Nanobody design against a RidA family protein from Myxococcia

How does a binder grip a surface that offers small nonpolar side chains and backbone groups amid charged residues? Nonpolar patches need a close fit, while polar groups need partners to replace the water they lose. That is the problem posed by this site on a RidA family protein from Myxococcia. All structures and outcomes here are computed, not measured, and real binding may differ.

Target sequence: MQTQYDDWHIAPGLLVGDTLYCSGQIGIGPDGSLSSDPATQFAQAFETVGKILEAAGGGFEDIVEISSFHIDLLDHMETFTKTRAHYIQKPYPAETAVGVAELGIPGALVEIKATAVLQGSQE

Starting nanobody: EVQLVESGGGLVQAGGSLRLSCVASGITISGSLLAWYRQPPGNERDWVATIVGDSLRYADSVKGRFTVSRDNAKNTLYLQMNSLEPEDTATYYCWDLNHEIWGQGTLVTVSS

The two are predicted to dock like this:
Amino acid sequence: MQTQYDDWHIAPGLLVGDTLYCSGQIGIGPDGSLSSDPATQFAQAFETVGKILEAAGGGFEDIVEISSFHIDLLDHMETFTKTRAHYIQKPYPAETAVGVAELGIPGALVEIKATAVLQGSQE
Amino acid sequence: EVQLVESGGGLVQAGGSLRLSCVASGITISGSLLAWYRQPPGNERDWVATIVGDSLRYADSVKGRFTVSRDNAKNTLYLQMNSLEPEDTATYYCWDLNHEIWGQGTLVTVSS
């Protein structure tokens, strides 16, 4: 199986001390496909970020900075904002959202990059 | 063949202990973020513990009772489970985040 780590030399998440650096995530679903529905694609991108957070012992509340990179941002802004609200809760992170000319995978509408500071569950 | 294989599950009475192993083949786990998850019967898969480098993290429900460790020479991840309780009953899975691969699971049943 081809992976980001072995084939592209990208760690899905990198923990340095208490700080988790998540690589950018797109909305590829569990079946390996991108939905043509923006809301579904955006939700899946957040779900994938969430899996990285969880694997490190964290959650969305630990995110301190989030950047999103969009195809046709202004057309999708309302949908993205509604989707984001289901995942990003208080305390709110620092945020940037920008439109870009293209993303690295055909059909991708968003790429989400997060940085988290993990609290608490250390031995 | 690339795989993670859990073992060491079984039936144990409350208050008992078990040690789970997760042996990797086809990949090297020494640099990976490695985690244990568990899935109680009829429930979702829950995070249990993580080891990456020298960092250890535990879910609140297992803190003080479970210990995660890694033996790089044996390419093996361990979960030592002490003071087991009936709510620890679940199928336990290992996960290598870097390689994005799950083990097959090993069943732990804790009787009251």

Numbering runs sequentially along each chain, without an antibody scheme. The starting nanobody, our initial working design, covers the target's helical stretch from I52 to A56. Its CDR3 lies near the target's N-terminus, and its CDR2 reaches toward the C-terminal tail.

1. Binder L97, in CDR3, packs against target P12, I52 and A55. Would L97Y likely compromise the nanobody's hold on the target? Prediction: Yes, severely. No reliable bound arrangement emerges, perhaps because this nonpolar spot fits leucine too closely to accept a ring and hydroxyl.

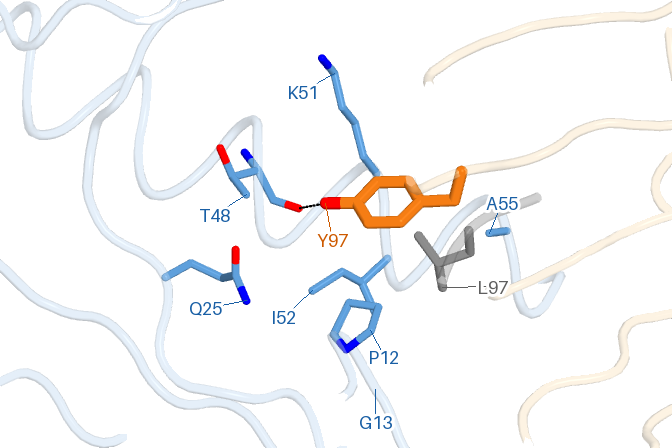
L97Y near target P12, I52 and A55, with the old side chain gray, the new one orange and target residues blue. Throughout, dashed lines are the polar contacts of just the one model drawn; the description keeps to bonds found in a majority of the models.

2. L97I substitutes an isomer for the leucine touching target P12, I52 and A55. Would this variant outcompete the working design? Prediction: No, it would plausibly lose by a wide margin. Its placement on the target becomes uncertain. Isoleucine is equally large but branches nearer the backbone, suggesting that shape matters here.

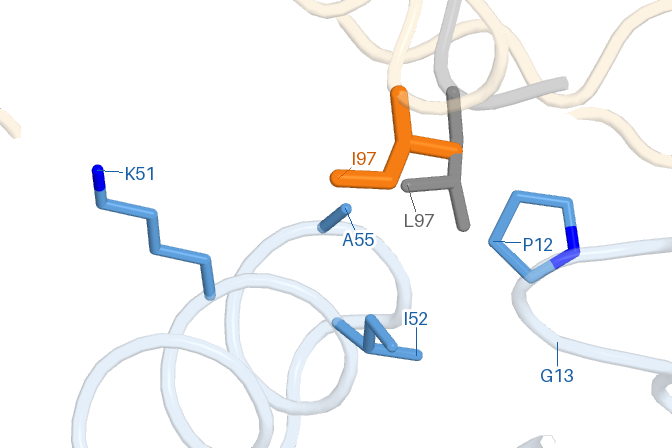
L97I beside target P12, I52 and A55.

3. Binder H99, in CDR3, rests on target Y5 and hydrogen-bonds to D6. Would ordering H99R give me a better binder? Prediction: Yes, a better binder is expected, and H99R enters the working design. Arginine forms a salt bridge with target D6 and packs against T3, Y5 and D6, while binder I101 gains contact with target M1. A long, positively charged side chain probably suits this acidic spot better than a mostly neutral histidine.

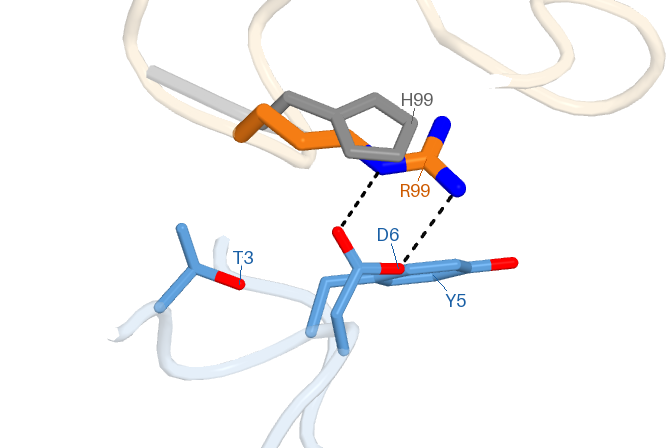
H99R with target T3, Y5 and D6.

4. L97M puts a flexible chain in place of the leucine against target P12, I52 and A55. Does the variant gain or lose affinity? Prediction: It loses a great deal of modelled affinity and has no dependable docking position. Methionine is nonpolar, but may lack the forked end needed to fill this space.

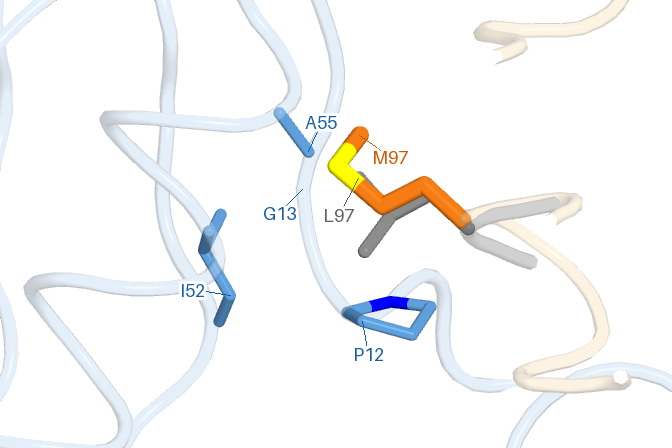
L97M near target P12, I52 and A55.

5. Binder A35, in CDR1, only grazes target A55. Does A35M favour or disfavour binding? Prediction: It strongly disfavours binding in the model, leaving the complex ill-defined. A light contact need not mean spare room, and methionine may crowd the target helix or neighbouring binder residues.

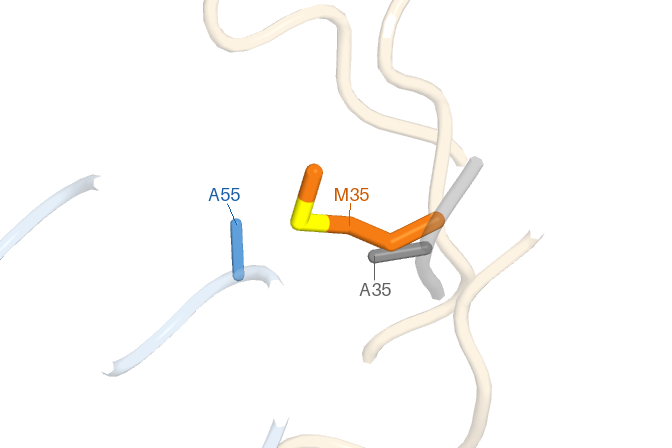
A35M beside target A55.

6. Binder S55, in CDR2, makes slight contact with target L15. Would S55Y likely compromise the hold on the target? Prediction: Yes, very considerably. The nanobody has no convincing placement, possibly because the aromatic ring is too bulky for this part of the loop.

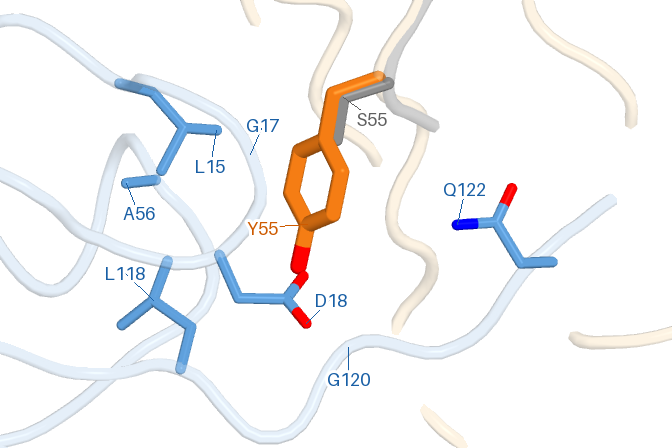
S55Y overlaid on the earlier design's pose, near target L15, D18 and L118.

7. Binder N98, in CDR3, lies against target Y5. Would N98W outcompete the working design? Prediction: No, it would plausibly lose. Tryptophan touches target Y5, A11, P12 and L14 and hydrogen-bonds to the G13 backbone. However, binder L97 loses target P12, R99 loses T3, and I101 loses M1. The large ring seems to make its contacts at the expense of the rest of CDR3.

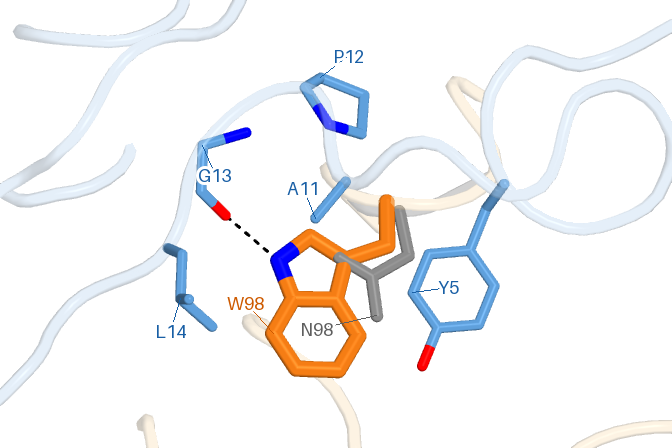
N98W among target Y5, A11, P12, G13 and L14.

8. N98I makes the binder residue against target Y5 nonpolar and branched. Would ordering it give me a better binder? Prediction: No, a much worse one is expected, with no trustworthy binding geometry. As with tryptophan, replacing the compact asparagine may disturb how CDR3 sits.

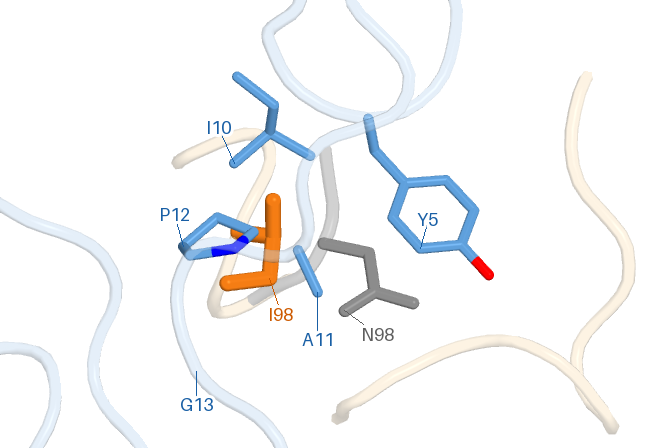
N98I overlaid on the earlier design's pose, near target Y5, A11 and P12.

9. Binder T50, in CDR2, hydrogen-bonds to the backbone of target A55. Does T50L gain or lose affinity? Prediction: Computed affinity drops sharply, and the bound position is unresolved. Leucine has no hydroxyl, so it probably leaves that backbone group without this partner while adding bulk beside the helix.

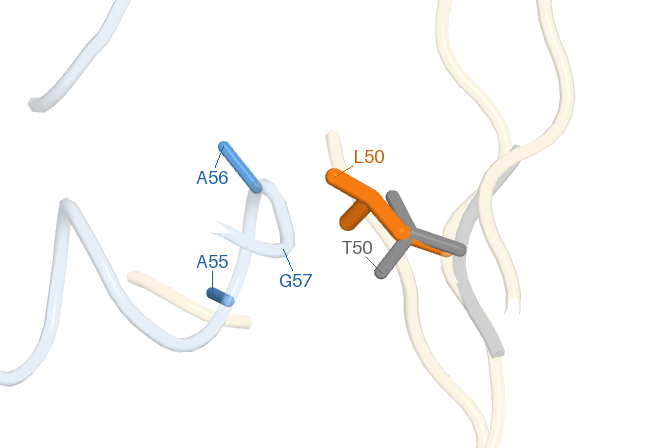
T50L overlaid on the earlier design's pose, beside target A55, A56 and G57.

10. S55T adds a methyl group to the binder serine that brushes target L15. Does it favour or disfavour binding? Prediction: It favours binding in the model, so S55T joins H99R in the working design. Threonine still only brushes L15, and the contacts do not explain the gain. It may steady CDR2 while staying small, as tyrosine does not.

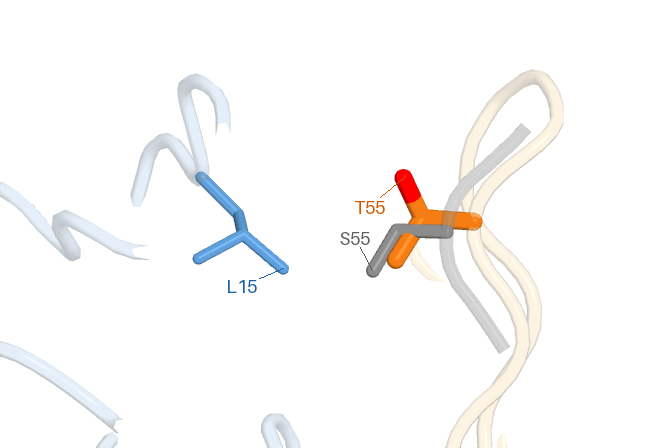
S55T next to target L15.

11. N98R places a long, charged side chain where binder asparagine meets target Y5. Would it likely compromise the hold? Prediction: Yes, greatly; no credible complex emerges. With tryptophan and isoleucine also losing, this position seems to prefer a compact, neutral, polar residue.

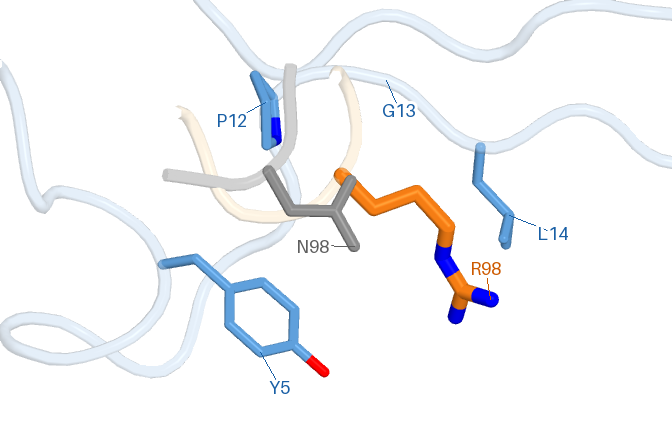
N98R near target Y5, P12, G13 and L14.

12. Binder G31, in CDR1, has no consistent contact with the target. Would G31K outcompete the working design? Prediction: No, it would plausibly fall far behind, with its docking left in doubt. No lost contact accounts for this, though the loop may need a backbone shape that glycine adopts more easily.

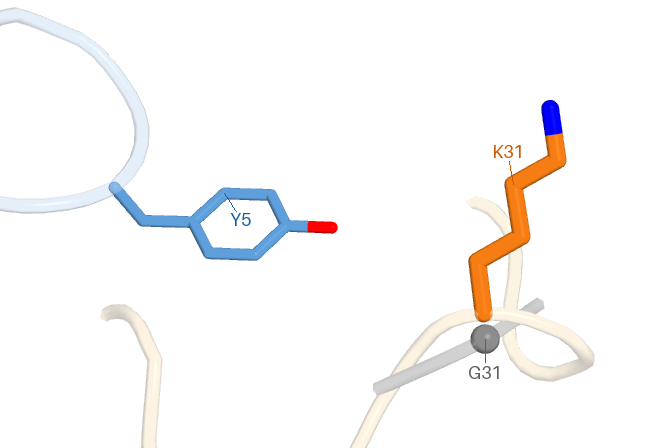
G31K with target Y5.

13. L97V shortens the binder side chain that meets target P12, I52 and A55. Would ordering it give me a better binder? Prediction: No, a far worse one is expected, lacking a well-defined bound position. Valine may not reach all three partners. Larger, smaller and similarly sized replacements all fare badly, which points to a need for leucine's particular shape.

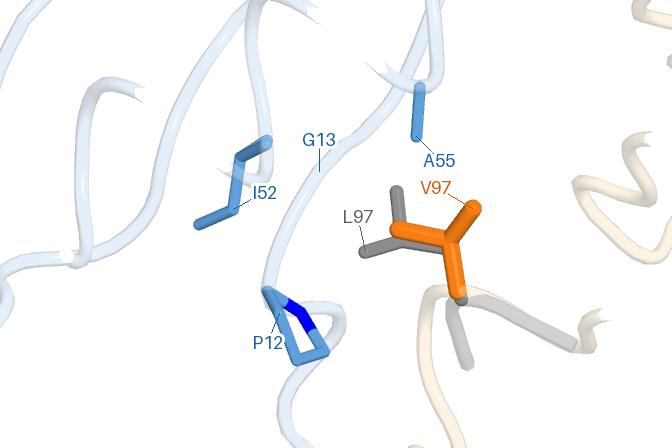
L97V beside target P12, I52 and A55.

14. A35G removes the binder methyl group that grazes target A55. Does the variant gain or lose affinity? Prediction: It loses much of its modelled affinity and cannot be placed reliably. Glycine may leave a gap or loosen the local fold. Together with methionine, this suggests little tolerance for a size change in either direction.

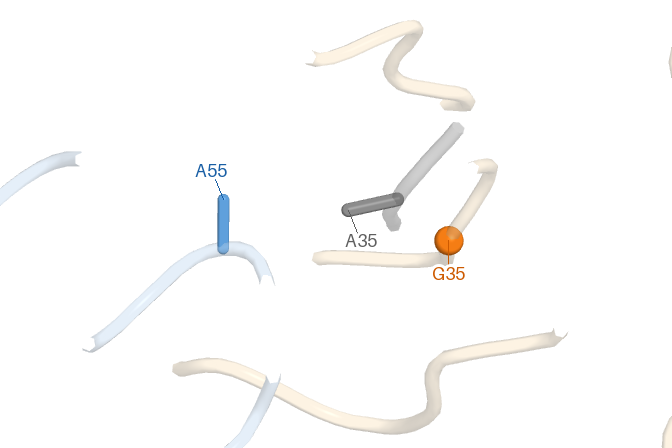
A35G beside target A55.

15. Binder L56, in CDR2, has no persistent target contact in the working design. Does L56R favour or disfavour binding? Prediction: It favours binding in the model and is carried forward. Arginine lightly touches target Q122 and E123, while binder R57 loses a hydrogen bond to the backbone of target A56. These contacts hardly explain the gain, but a positive charge may suit the tail's acidic E123 even without a salt bridge.

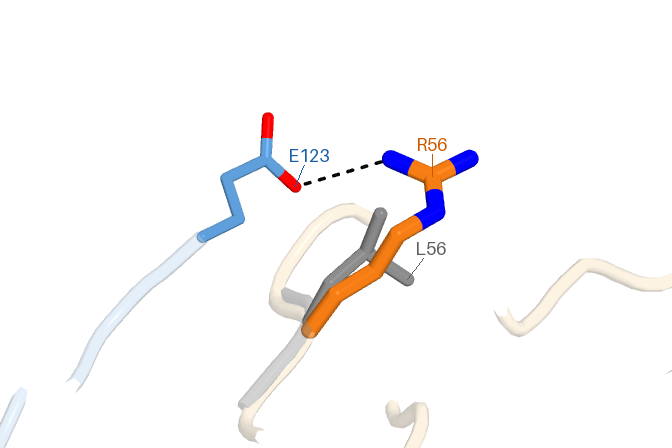
L56R near target E123.

16. Binder L33, in CDR1, packs against target A55 and A56. Would L33I likely compromise the hold? Prediction: Yes, markedly. Isoleucine only skims target G13, L15, L20, A55 and A56, although binder T50 gains contact with target A56. Moving the branch point apparently trades a snug fit on the two alanines for scattered, loose contacts.

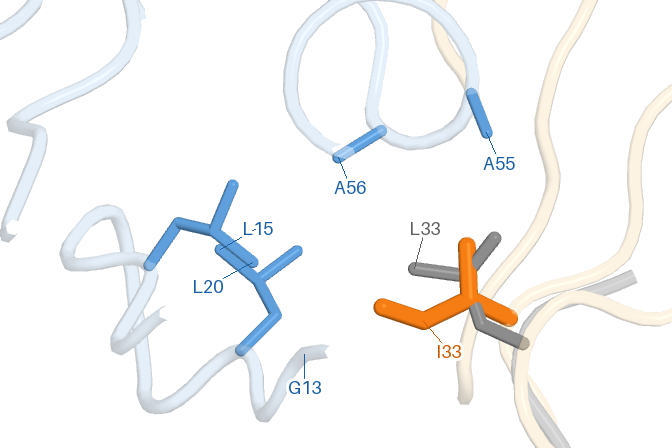
L33I among target G13, L15, L20, A55 and A56.

The best design overall carries S55T, L56R and H99R. It is predicted to bind far better than the starting nanobody, and its interface is modelled with confidence.

Final nanobody: EVQLVESGGGLVQAGGSLRLSCVASGITISGSLLAWYRQPPGNERDWVATIVGDTRRYADSVKGRFTVSRDNAKNTLYLQMNSLEPEDTATYYCWDLNREIWGQGTLVTVSS

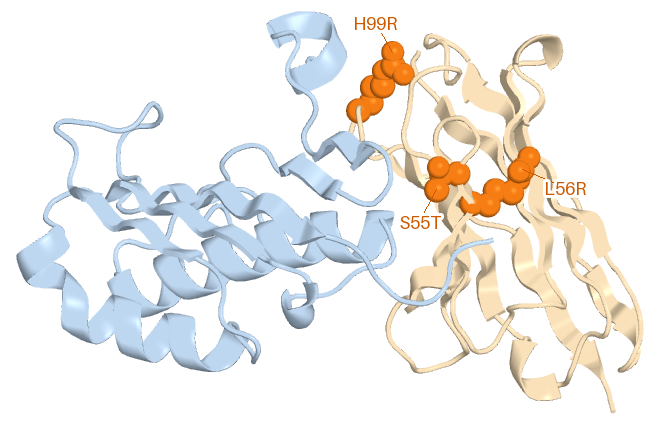
The whole final complex, with the target pale blue, the binder pale orange and side chains differing from the start as orange spheres.

What does this target want from a binder? The predictions favour a close fit around target A55. That means leucine at binder 97, against target P12, I52 and A55, and leucine at binder 33, against A55 and A56. Binder 35 prefers alanine, and binder 50 a small hydrogen-bonding side chain such as threonine for the A55 backbone. Binder Y37 and W47 pack on target E54, V52 meets target L15, and R57 forms a salt bridge with target D18, though these binder positions are untested.

Around that core, the predictions favour arginine at binder 99 for target D6, arginine at binder 56 near the target's tail, and threonine at binder 55. They favour keeping binder N98 and G31. They disfavour reshaping either core leucine, even to its isomer, resizing binder A35, and adding large side chains at binder 50, 55 or 98, where even extra contacts can come at the expense of existing ones.